Interviewer: The target is the phage-derived Gp49-like protein from Bacteroidota: MNESSDVRKVIIFGEHFWEFYNAQTPKIKERINWTIKLIKTVERVPTKYLKNITGTTLYEMRMISGTNIYRIFCFFDKGKLVVVLNGFQKKSQKTPKNEIKLAEKLQKQYYDEQN

The starting nanobody is: QVQLQESGGGLVQAGGSLRLSCATSTHRIGYYAFAWFRQAPGKEREFVAVLSYDGESADYANSVKNRFTISRDNAKNTVYLQMNSLKPEDTAVYYCAAERILFIDTDPSEYDNWGQGTQVTVSS

Designer: All structures and binding effects here are computed, not measured.

Interviewer: Numbering each chain sequentially, is the binder with Y31S in CDR1 and Y53F in CDR2 worth pursuing?

Designer: No, it is predicted to bind worse. Binder Tyr31 lies against target Glu15 and Trp18; serine keeps the Trp18 contact but trades packing against Glu15 for a hydrogen bond. Binder Phe53 still meets Trp18 and adds target Tyr21. Losing the ring at 31 may outweigh that gain, but the mutations come together. The starting design remains the incumbent.

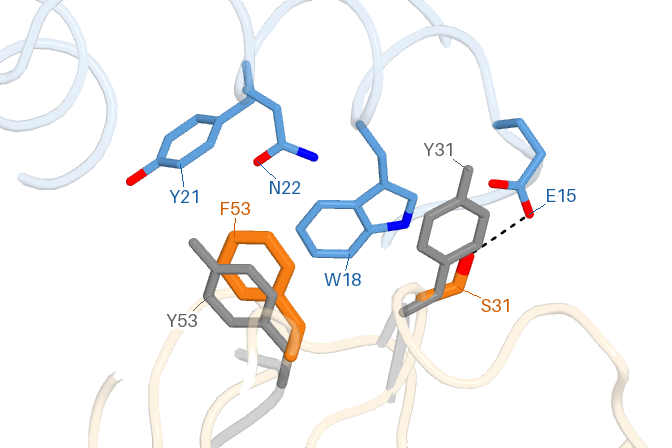
Y31S and Y53F, with old side chains in gray, new ones in orange, and target Glu15, Trp18, Tyr21 and Asn22 in blue. Throughout, dashed lines are the polar contacts of just the one model drawn; the discussion ignores those that don't recur across predictions.

Interviewer: How would you classify the effect on binding of R100M with F103V, in CDR3?

Designer: Greatly decreased in the prediction, with no reliable bound pose. Binder Arg100 pairs its backbone with that of target Ile12, while binder Phe103 rests on target helix residues Asn33, Ile36, Lys37 and Lys40. Valine probably covers too little of that surface, though methionine may contribute to the loss.

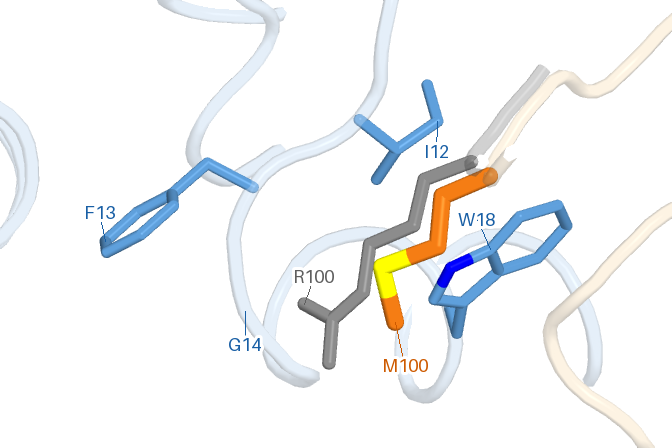
R100M with target Ile12, Phe13, Gly14 and Trp18.

Interviewer: Is the binder improved by L102H with I104Y?

Designer: It appears not; predicted binding worsens sharply and the placement becomes uncertain. Binder Leu102 sits among target Trp18, Tyr21 and Asn33, whereas binder Ile104 makes no lasting contact. Polar histidine may suit those aromatic neighbours poorly, although the tyrosine could also disturb the loop.

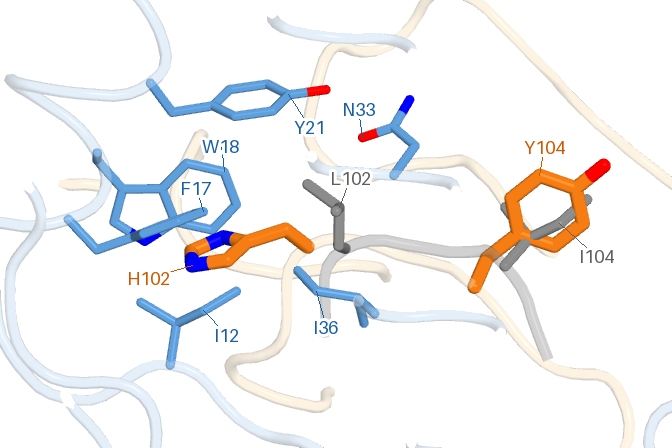
L102H and I104Y overlaid on the incumbent's pose, with target Trp18, Tyr21, Asn33 and Ile36.

Interviewer: Would L102Y alone compromise the binder's hold?

Designer: Yes, the modelled hold is far weaker, and no convincing complex forms. This isolates position 102. Leucine's compact, branched side chain apparently fits between target Trp18, Tyr21 and Asn33 in a way that a longer, flat ring cannot.

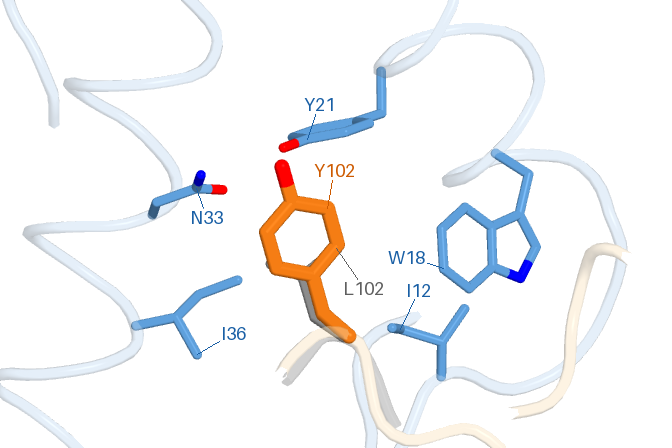
L102Y overlaid on the incumbent's pose, with target Trp18, Tyr21, Asn33 and Ile36.

Interviewer: Does L102Y with D105I leave binding better or worse than the incumbent's?

Designer: Far worse, as computed. Binder Asp105 lies near target Asp6, so isoleucine should remove a repulsion between negative charges. Any such benefit fails to rescue the tyrosine at 102, and the pose is again unresolved.

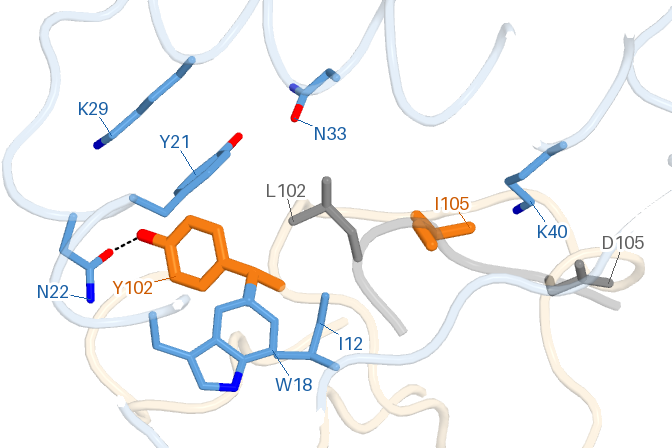
L102Y and D105I with target Trp18, Tyr21, Asn33 and Lys40.

Interviewer: Does the design with R100M and F103W lose affinity?

Designer: Yes, much of the predicted affinity is lost, along with any dependable pose. Tryptophan keeps position 103 aromatic but may be too bulky against the target helix around Ile36 and Lys37. Both replacements of binder Phe103 come with R100M, however, so methionine could explain either result.

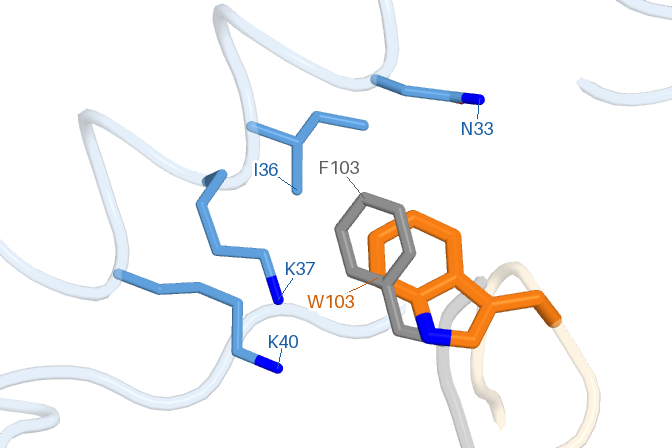
F103W with target Asn33, Ile36, Lys37 and Lys40.

Interviewer: Is the design with T106R and D107S worth pursuing?

Designer: Yes, it is predicted to bind better and becomes the incumbent. Neither CDR3 position touches the target consistently before or after, so direct contacts don't explain the gain. Adding a positive charge and removing a negative one might suit the target's acidic N-terminal stretch, around Glu3 and Asp6.

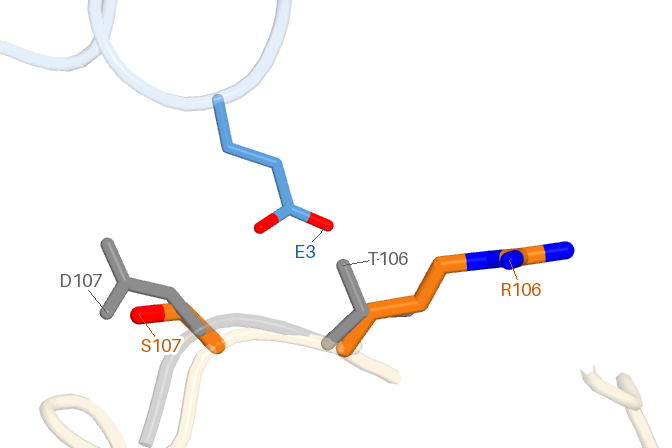
T106R and D107S with target Glu3.

Interviewer: On that incumbent, is binding increased, decreased or unchanged by E99N with L102S?

Designer: Greatly decreased, by the prediction, and the binder has no trustworthy placement. Binder Glu99 lies against target Lys9 and Ile11 and forms a salt bridge with the lysine, which neutral asparagine cannot do. Serine at 102 removes the hydrophobic bulk facing target Trp18 and Tyr21. Either loss could matter.

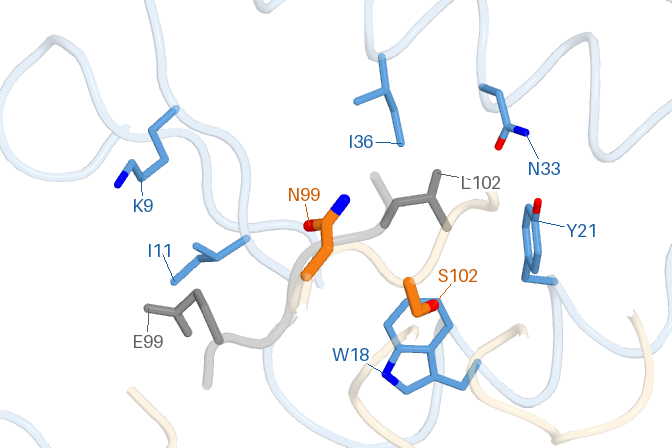
E99N and L102S with target Lys9, Ile11, Trp18 and Tyr21.

Interviewer: Is the binder improved by R100S with I101L?

Designer: It appears so; predicted binding improves, and both mutations carry forward. Binder Ser100 keeps the backbone pairing and packing with target Ile12, and adds hydrogen bonds to that residue's backbone and to target Trp18. Binder Leu101 settles against target Ile11, which isoleucine only grazed.

Nearby, binder Leu102 reaches target Ile36, and binder Ser109 and Glu110 gain contacts with target Lys9 as binder Glu99 loses its salt bridge there. The loop seems to seat more closely, though neither mutation can take sole credit.

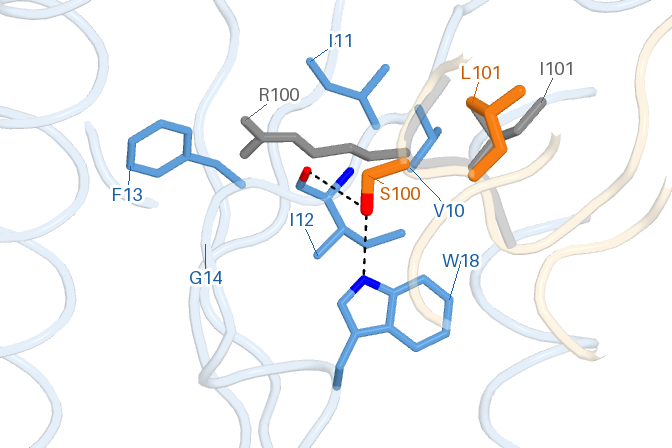
R100S and I101L with target Val10, Ile11, Ile12 and Trp18.

Interviewer: Would R28K in CDR1, together with Y53F, compromise the hold?

Designer: Unlikely; the predicted hold stays about the same, so the incumbent stands. Lysine at 28 still touches target Glu15 but lacks arginine's salt bridge to it. Binder Phe53 keeps target Trp18 and adds Tyr21. These changes may cancel, or each may matter little.

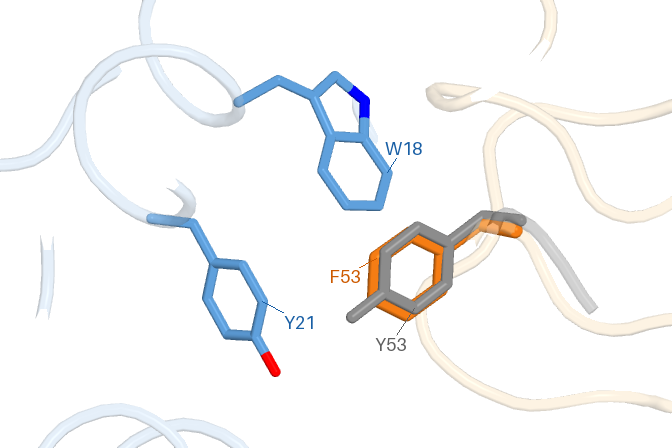
Y53F with target Trp18 and Tyr21.

Interviewer: Tell me whether S100W leaves binding better or worse.

Designer: Far worse in the prediction, with no credible bound arrangement. Binder Ser100 hydrogen-bonds to target Ile12 and Trp18. Tryptophan removes its hydroxyl and probably crowds the paired backbones. Since the long but flexible arginine is tolerated here, rigid bulk looks like the problem.

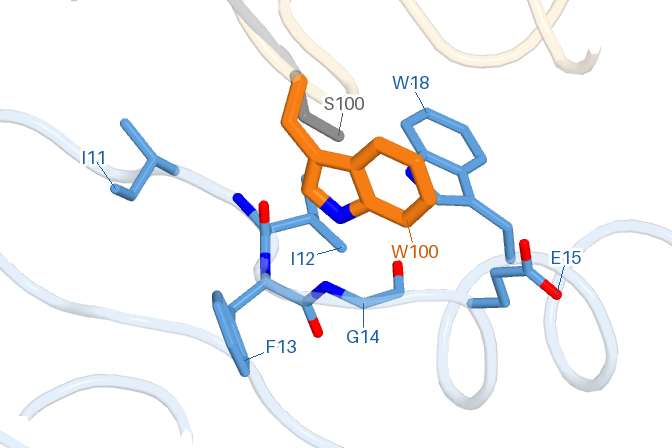
S100W overlaid on the incumbent's pose, with target Ile12, Phe13, Gly14 and Trp18.

Interviewer: Does the Y31P design lose affinity?

Designer: Yes, computed affinity falls steeply. Proline still touches target Trp18 but loses tyrosine's contact with Glu15. The binder shifts, breaking its Arg28 salt bridge to target Glu15 and its Leu101 contact with target Ile11. Proline's small ring and constrained backbone may reshape CDR1, with effects reaching CDR3.

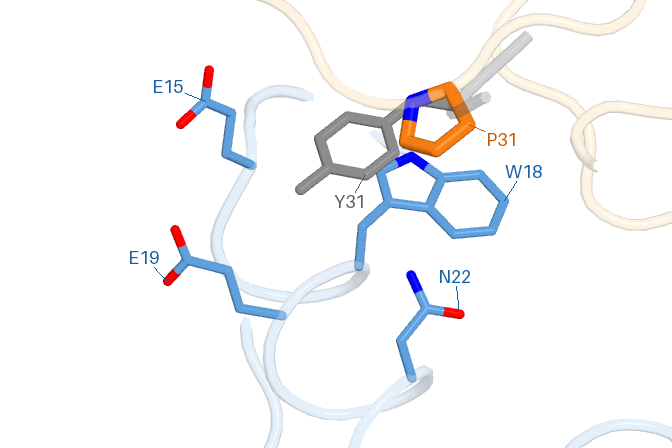
Y31P with target Glu15, Trp18, Glu19 and Asn22.

Interviewer: Is Y53L worth pursuing for binding?

Designer: No, it is expected to bind worse. Leucine still meets target Trp18, but binder Leu101 comes off target Ile11, and binder Glu110 stops packing against target Lys9 and nears the like-charged Asp6. An aromatic ring at 53 may help keep the whole binder aligned.

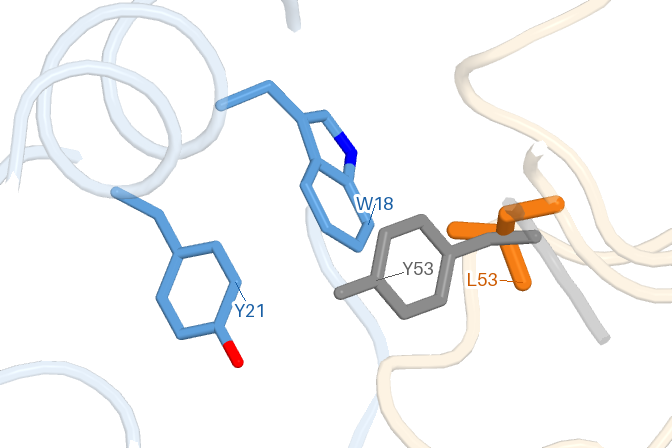
Y53L with target Trp18 and Tyr21.

Interviewer: Classify the effect of Y31F with S100F.

Designer: Predicted binding is greatly decreased, and no clear pose emerges. Phenylalanine at 31 retains the ring that faces target Glu15 and Trp18, while at 100 it replaces a small hydrogen-bonding group beside target Ile12. The S100W result makes position 100 the likelier cause, but Y31F is not tested alone.

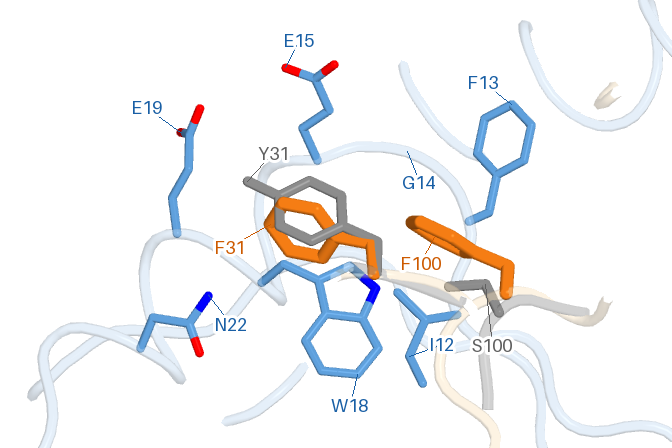
Y31F and S100F overlaid on the incumbent's pose, with target Ile12, Glu15 and Trp18.

Interviewer: Is the binder improved by Y53F with Y111E?

Designer: It appears not; modelled binding becomes much worse and the docking is uncertain. Binder Tyr111 only brushes target Lys9, so its contacts explain little. Because Y53F is tolerated alongside R28K, suspicion falls on Y111E, which may remove a ring that supports CDR3's own shape.

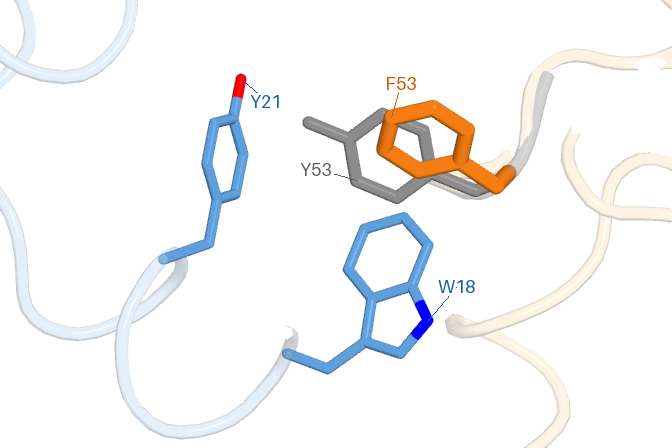
Y53F overlaid on the incumbent's pose, with target Trp18 and Tyr21.

Interviewer: Would Y31D with L101F compromise the hold?

Designer: Yes, severely, according to the prediction, which yields no settled pose. Aspartate replaces the ring lying against target Glu15 and Trp18 with a charge that Glu15 could repel. Phenylalanine may overfill the space where binder Leu101 meets target Ile11. Their effects can't be separated.

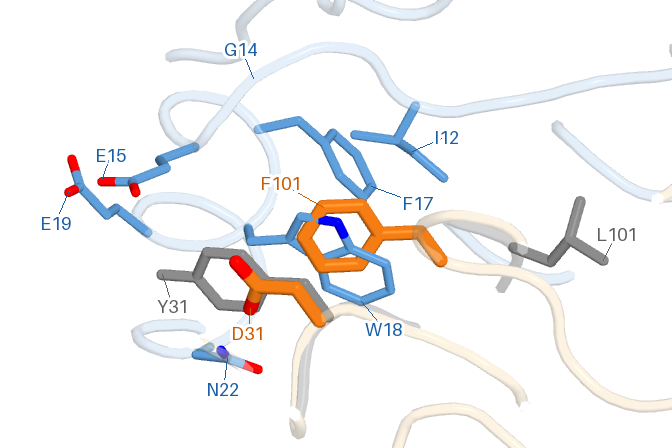
Y31D and L101F overlaid on the incumbent's pose, with target Ile12, Glu15, Trp18 and Glu19.

Interviewer: Does D112R, in CDR3, leave binding better or worse than the incumbent's?

Designer: Better, as predicted, and the mutation is kept. Binder Asp112 forms a salt bridge with target Lys9; arginine gives that up and only skims target Ile11 and Tyr110. Those contacts don't account for the gain. One possibility is that Lys9 becomes freer to pair with binder Glu110, as it does in the resulting model.

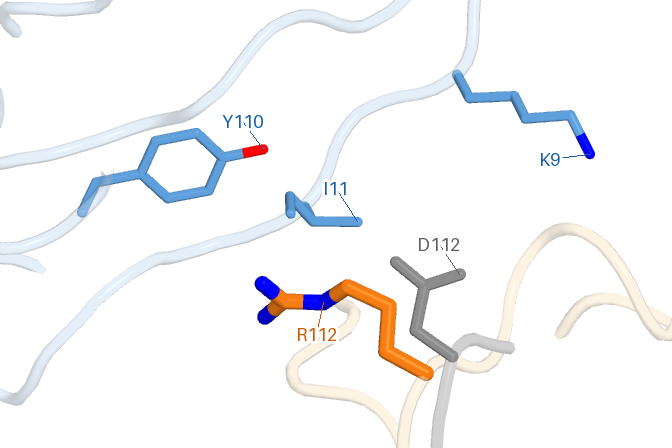
D112R with target Lys9, Ile11 and Tyr110.

Interviewer: Which design is best overall?

Designer: The one carrying R100S, I101L, T106R, D107S and D112R. Its interface is confidently modelled, and it is predicted to bind far better than the start. Its sequence is: QVQLQESGGGLVQAGGSLRLSCATSTHRIGYYAFAWFRQAPGKEREFVAVLSYDGESADYANSVKNRFTISRDNAKNTVYLQMNSLKPEDTAVYYCAAESLLFIDRSPSEYRNWGQGTQVTVSS

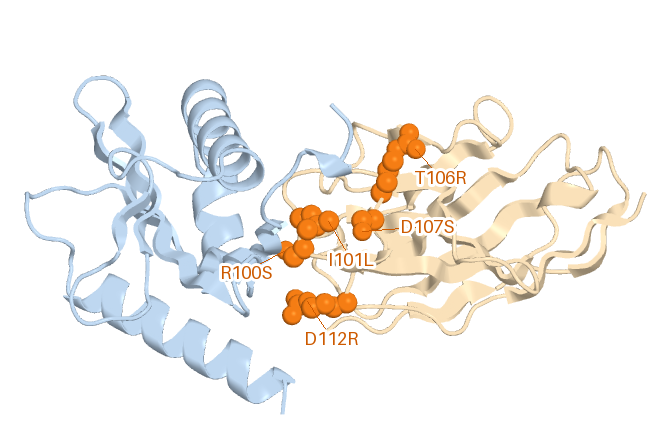
The final complex, with the target in pale blue, the binder in pale orange and the mutated side chains as orange spheres.

Interviewer: What does this target want from a binder?

Designer: The predictions favor a CDR3 that fits closely against both strand and helix. Small, polar Ser100 hydrogen-bonds to target Ile12 and Trp18, with aliphatic Leu101 against target Ile11. Binder Leu102 fills the space among target Trp18, Tyr21, Asn33 and Ile36, and binder Phe103 covers the helix from Asn33 to Lys40.

Around that core, they favor aromatic rings at binder positions 31 and 53 against target Trp18. Binder Arg28 pairs with target Glu15, and binder Ser109 and Glu110 engage target Lys9. A less acidic CDR3 flank, with Arg106, Ser107 and Arg112, also fares well, and in the final model the backbones at 106 and 107 hydrogen-bond to target Glu3.

They argue against rigid bulk at 100, tyrosine at 102, proline at 31 and leucine at 53. Polar residues at 102, replacements for Phe103 and acids at 31 or 111 also look risky, though that evidence comes only from paired mutations.